Mutational analysis of a minibinder against a protein arginine phosphatase

A loop phenylalanine, met by side chains from both helices of the binder, is the most distinctive residue of the site studied here. The target is the low molecular weight protein arginine phosphatase of Candidatus Epulonipiscium sp., and the design is a 75-residue minibinder. All structures and binding outcomes below are computed, not measured.

Target sequence: MMRKILFVCTGNTCRSPMAQALAQHEFEKIDNQVEFFSRGLAVFAPSPPSKNALLIMQQYELDISYHQATQIQEEDIQVADLVLTMTREHKQYLTHHYPQWEYKVFTLKEYVEQEELDILDPFGGSLQTYQECAKDLQKQIILLSQKIK

Starting binder sequence: SLEAKIEAVEDFEEAMRDIGSKLAFKYVRLVDKLKLEGINNPEKAKELIEEFEGDVKEALRMAKKYTKILLKALQ

Predicted complex (target, then binder):
Amino acid sequence: MMRKILFVCTGNTCRSPMAQALAQHEFEKIDNQVEFFSRGLAVFAPSPPSKNALLIMQQYELDISYHQATQIQEEDIQVADLVLTMTREHKQYLTHHYPQWEYKVFTLKEYVEQEELDILDPFGGSLQTYQECAKDLQKQIILLSQKIK
Amino acid sequence: SLEAKIEAVEDFEEAMRDIGSKLAFKYVRLVDKLKLEGINNPEKAKELIEEFEGDVKEALRMAKKYTKILLKALQ
Repeated sequence: MMRKILFVCTGNTCRSPMAQALAQHEFEKIDNQVEFFSRGLAVFAPSPPSKNALLIMQQYELDISYHQATQIQEEDIQVADLVLTMTREHKQYLTHHYPQWEYKVFTLKEYVEQEELDILDPFGGSLQTYQECAKDLQKQIILLSQKIK
Repeated sequence: SLEAKIEAVEDFEEAMRDIGSKLAFKYVRLVDKLKLEGINNPEKAKELIEEFEGDVKEALRMAKKYTKILLKALQ
């Protein structure tokens, strides 16, 4: 049964930490015991989430200040039951480098059967851009919670 | 204030880290795609390299933006 879900983006400072926090919150509301974690594909050193990601999560009453950006390792993919990437490019990277795990790697939007397949990178945008990203993530996560009940 | 200037430097560090991570990922993807699709297809290789050149230009644009923000904050 589905127990551990990994979110993946590039830096693990914006989209994937927000997805992790939103998903943990939504699944707790429905008493679903899925564990969420997140990783990045190009992380040079541990760092906190971006300032705007922290601010937007606070509007959802979620504290992600504990998060440290972490480079993905094969072991993370192995232990996850499902790997959900923010974009098609992220998915392509993982399936190319870890073809044995391709069966569990999807974009988040693909997995919840949306027409658009990418969560846009909010970096360089305003706080409003991060807000729109979080709304998009929350929508997909609610759909995810319905799909894997 | 000293605290505001320190914060501006930290904001710059955050921005440059993200720019670097994004460009590093784009370079890794370029290498993967060249090995997969570009070796025997010069037109595809050119397309991939030109796309990456665009990624470099965007990274430079963003770095310049955040450098200007930092300069203003330290004056």

The binder's first helix runs from target K51, past the loops bearing F123 and F44, to the helical target residues E89, Q92, Y93 and H96. Mutations lie in this first helix unless noted. Each variant is made from and compared with the reference, the best design so far.

The first variant combines D32V and K35E. Binder D32 touches target H96 and hydrogen-bonds to H97, while K35 has no stable partner. The prediction is a large regression from the reference. V32 keeps only H96, E35 hydrogen-bonds to that histidine, and binder R29 loses target Q92. The contacts do not reveal which mutation is responsible.

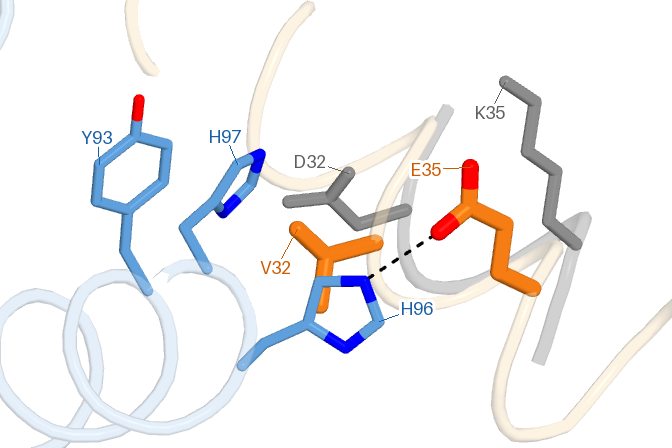
D32V and K35E near target Y93, H96 and H97, with old side chains gray, new ones orange and target residues blue. Throughout, dashed lines are the polar contacts of just the one model drawn; the text counts only contacts that most of the models share.

S21Q, R29M and D32V replace a serine hydrogen-bonded to the target A42 backbone, an arginine engaging target E89, Q92 and Y93, and the aspartate beside H96 and H97. Modelled binding moves upward, and this variant becomes the reference. Q21 lies along target A42, V43 and F44 and hydrogen-bonds to the F44 backbone. M29 covers the arginine's former partners, V32 touches H96, and binder K26 gains a salt bridge to E89. Glutamine's longer reach may help, although no mutation is tested alone.

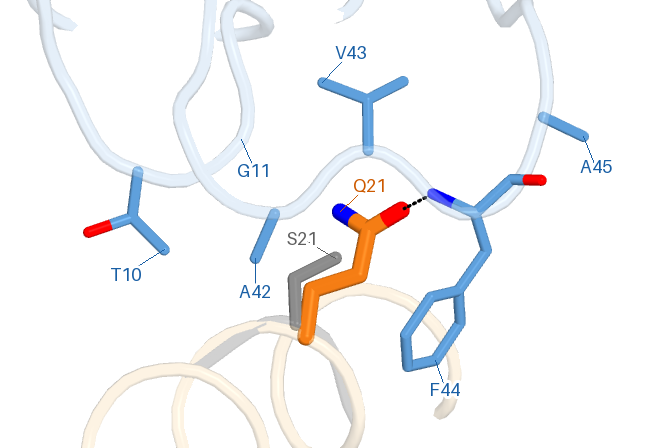
S21Q beside target A42, V43 and F44.

K22R, M29H and K33L alter the methionine over target E89, Q92 and Y93 and the lysines paired with target D121 and E89. The variant shows poorer predicted binding. R22 keeps D121 but approaches target R15, H29 leaves Y93, and L33 cannot pair with E89. Charge repulsion and the lost contacts are both plausible causes.

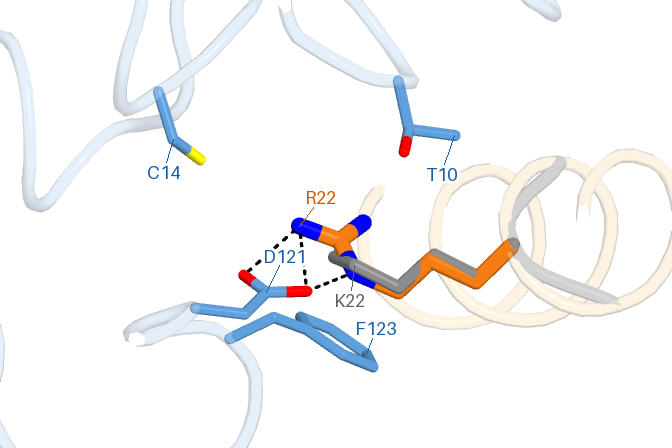
K22R near target D121 and F123.

G20F and F25L replace a glycine that grazes target F44 and a phenylalanine lodged among target T10, L41, E89, H90 and Y93. The computed result is a large loss in affinity. F20 rests against F44, but L25 no longer reaches E89 or H90, and binder I19 and M62 lose target F123. Leucine may underfill the pocket, or the added bulk at position 20 may shift the helix.

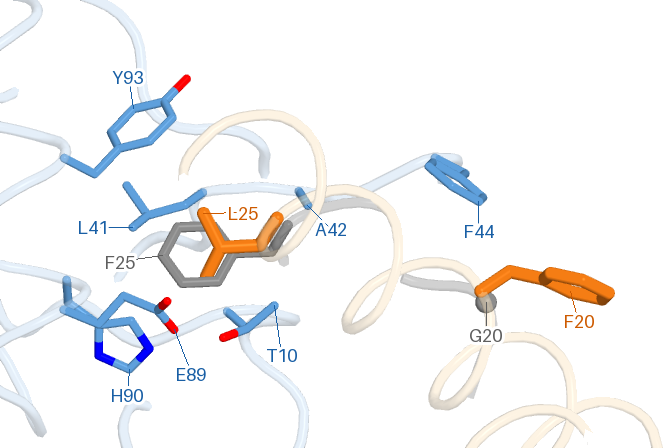
F25L and G20F among target L41, F44, H90 and Y93.

D11G, I19Q and M29K change residues that respectively pair with target K51, touch F123, and cover E89, Q92 and Y93. Together they greatly weaken predicted affinity. No reliable bound arrangement emerges, so new contacts cannot be assigned. Losing an acidic partner for K51 and two hydrophobic side chains may contribute.

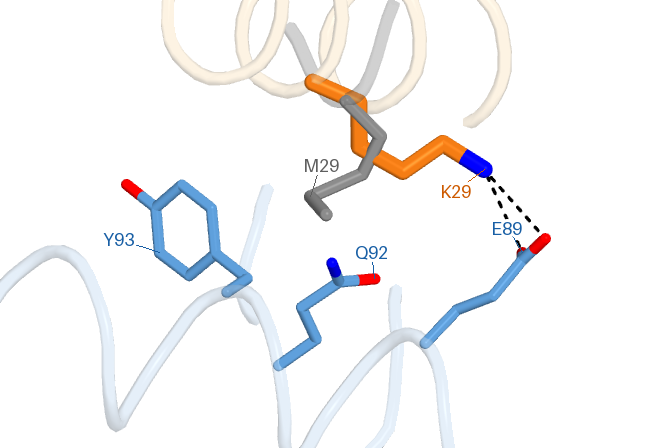
M29K beside target E89, Q92 and Y93.

The next variant carries E14K, D18H and I19Q. Binder E14 meets target S50 and the K51 backbone, while D18 and I19 lie against target F123. The prediction falls far below the reference. K14 and Q19 only brush F123, and H18 hydrogen-bonds to target D121, which loses its salt bridge to binder K22. The second helix also loses contacts with target F123 and G124, suggesting a looser hold on this loop.

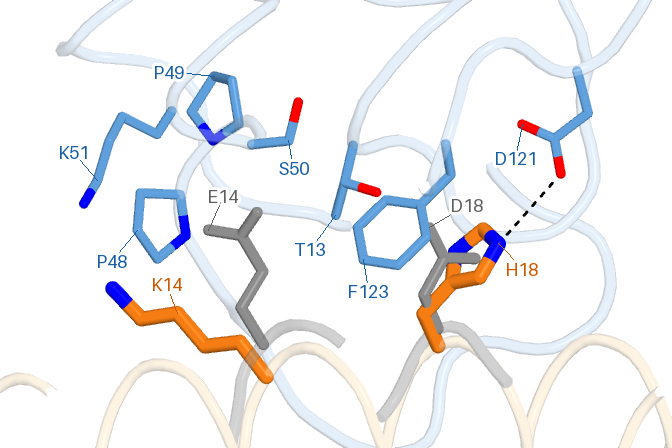
D18H and E14K near target S50, K51, D121 and F123.

M29Q and K33Q replace the methionine spanning target E89, Q92 and Y93 and a lysine paired with E89. Modelled binding moves sharply downward. Q29 makes only a hydrogen bond to Q92, which Q33 scarcely reaches. The neutral amides probably replace neither the nonpolar contact nor the charge pairing.

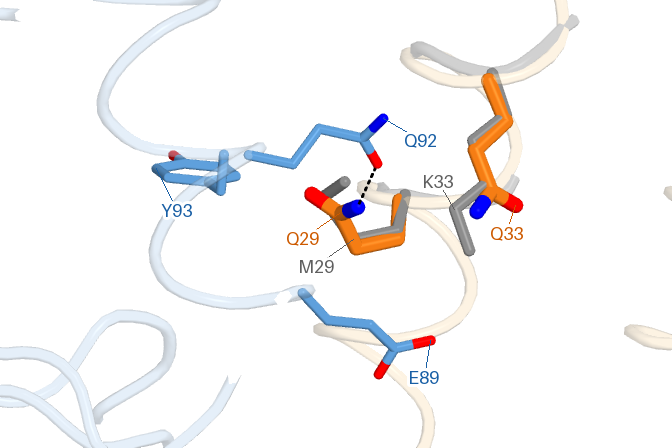
M29Q and K33Q facing target E89, Q92 and Y93.

F25T and M29T change the ring in the target's L41 and Y93 pocket and the methionine that also meets Y93. The variant shows much poorer predicted binding, and its placement on the target is uncertain. Threonine is short and less favorable in helices, so it may compromise both packing and helix stability.

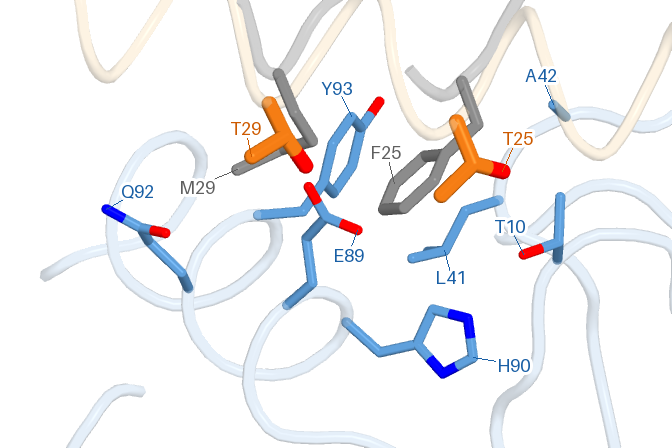
F25T and M29T, overlaid on the reference pose, near target L41, E89 and Y93.

F25V and M29Y substitute the same two neighbors of target E89 and Y93. The calculation gives a large loss in affinity, with no dependable binding geometry. A ring at position 29 apparently cannot make up for removing the one at 25.

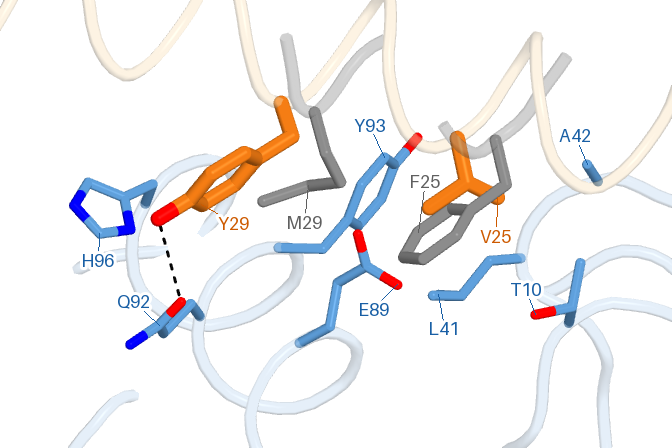
F25V and M29Y near target L41, E89, Q92 and Y93.

K35E and I39K affect the end of the first helix and the following loop, where neither residue has a lasting target contact. The pair improves predicted affinity and is carried into the reference. E35 just reaches target H96, and K39 finds no stable partner, so the contacts do not explain the gain.

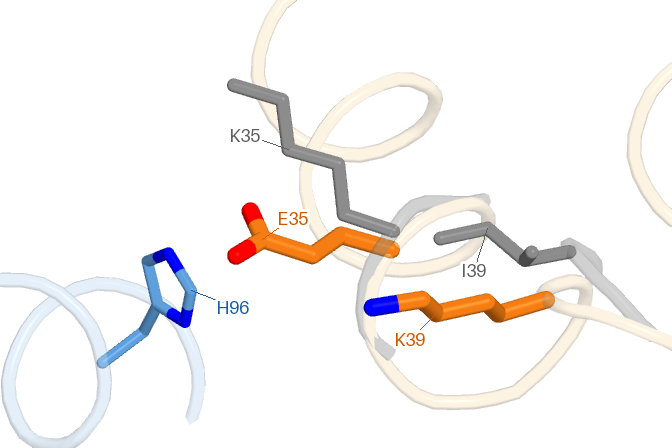
K35E and I39K with target H96.

D11V, I19V, Q21E and F25V alter the binder's contacts with target K51, F123, the F44 loop and the Y93 pocket, respectively. The predicted outcome is a large regression, and the binder cannot be placed reliably. Shrinking F25 is again a likely factor, though the other mutations may add to it.

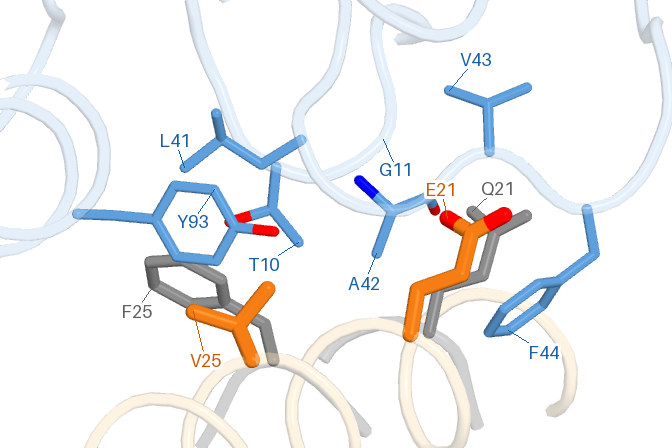
F25V and Q21E near target L41, A42, F44 and Y93.

E14D and M29Q shorten the glutamate at target S50 and K51 and replace the methionine over E89, Q92 and Y93. Modelled binding drops steeply. D14 loses its hold on the target, and binder R17 leaves target S47. Q29 still touches E89 and Y93 and hydrogen-bonds to Q92. Aspartate may be too short, although a cost from polarity at position 29 remains possible.

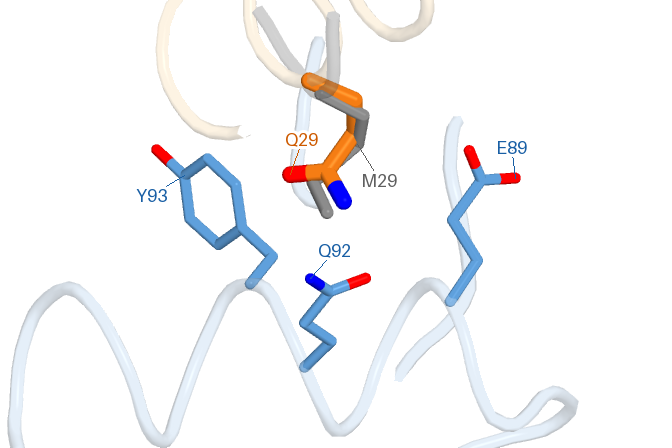
M29Q beside target E89, Q92 and Y93.

A15L and M29F enlarge an alanine touching target F123 and the methionine over E89, Q92 and Y93. The variant shows poorer predicted binding. L15 retains F123, but F29 misses Y93, and binder K33 loses its salt bridge to E89. A rigid ring may fit this surface less well than flexible methionine.

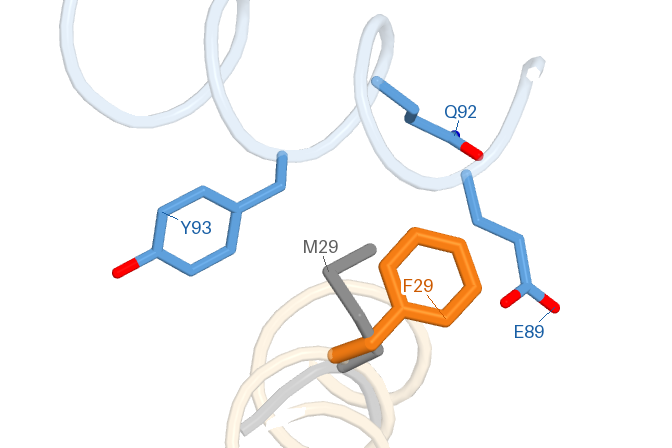
M29F beside target E89, Q92 and Y93.

F12Y, D18N and L36E are combined with K46E in the second helix. Binder D18 touches target F123 and L36 touches target H96, while F12 and K46 lack stable target contacts. The computed result is a gain in affinity, and the variant becomes the reference. E36 hydrogen-bonds to target Q92 and H96, and binder E35 settles against H96. N18 keeps its contact with F123, although binder K22 loses its own. The new hydrogen bonds are a plausible explanation, but the four effects are not separated.

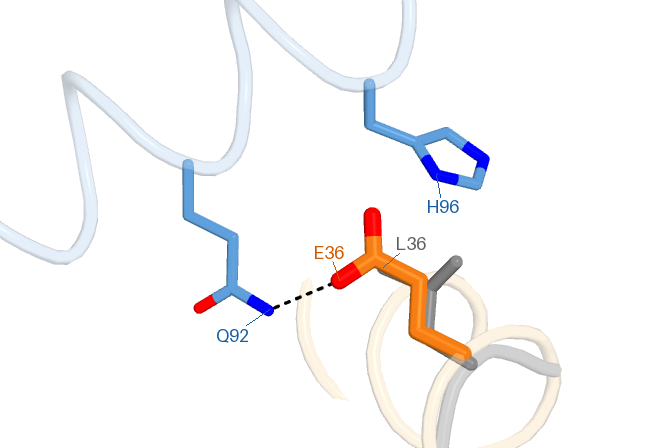
L36E beside target Q92 and H96.

Q21F, K22Y and F25Q replace the binder's partners for the target F44 backbone, D121 and the Y93 pocket. They severely weaken predicted affinity, leaving no well-defined complex. The new side chains presumably cannot reproduce the hydrogen bond, the salt bridge or the pocket packing.

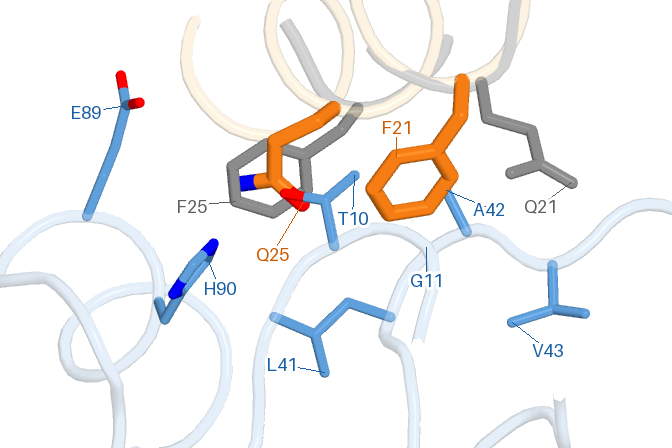
Q21F and F25Q, overlaid on the reference pose, near target L41, A42, V43 and H90.

K26I, V32Y and K33N change both lysines paired with target E89 and the valine touching Q92 and H96. The prediction is a large step down from the reference. Y32 keeps the valine's partners and N33 hydrogen-bonds to Q92, but both salt bridges disappear, and binder Q21 loses its bond to the target F44 backbone. Leaving E89 unpaired probably contributes.

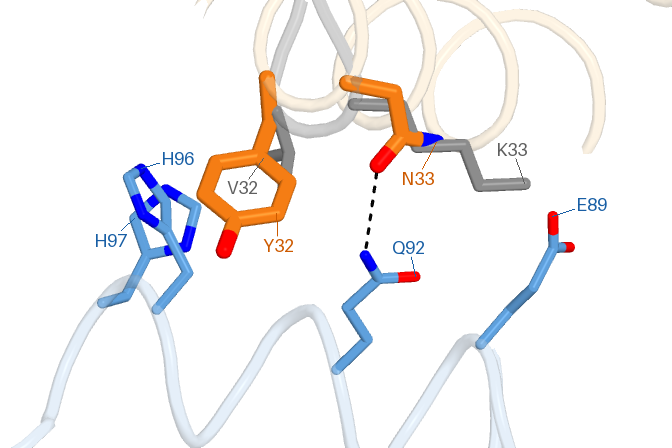
V32Y and K33N near target E89, Q92, H96 and H97.

The best design overall carries F12Y, D18N, S21Q, R29M, D32V, K35E, L36E, I39K and K46E. It is predicted to bind far better than the starting design, and its interface is modelled with confidence.

Final binder sequence: SLEAKIEAVEDYEEAMRNIGQKLAFKYVMLVVKLEEEGKNNPEKAEELIEEFEGDVKEALRMAKKYTKILLKALQ

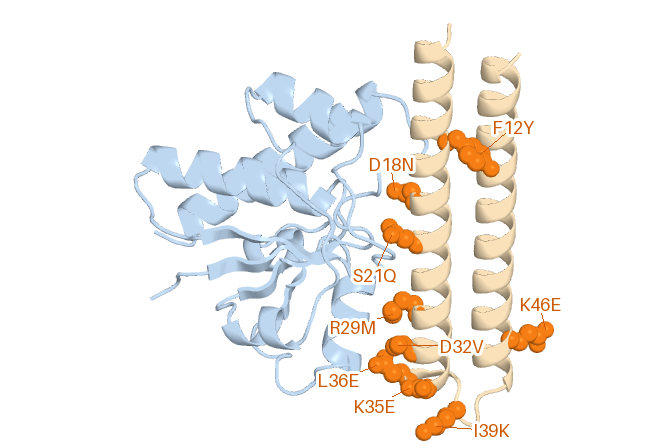
The final complex, with the target pale blue, the binder pale orange and side chains that differ from the start as orange spheres.

For this target, the predictions favor a helix with phenylalanine at binder position 25, filling the pocket formed by target T10, L41, E89, H90 and Y93. Beside it they favor glutamine at 21 to reach the target F44 backbone and flexible methionine at 29 across E89, Q92 and Y93. Complementary charges surround this center: binder E7 and D11 pair with target K51, binder K22 with target D121, and binder K26 and K33 with target E89. Binder E14 reaches the K51 backbone, and binder E35 and E36 hydrogen-bond to target H96. Target F123 sits among the mostly nonpolar binder residues A15, N18, I19, M62 and Y66.

The predictions disfavor variants that shrink binder F25, replace M29 with a polar or aromatic residue, shorten or reverse the charge of E14, make I19 smaller or polar, or break the salt bridge from K33 to target E89. Because every variant carries several mutations, these preferences for individual positions remain inferences.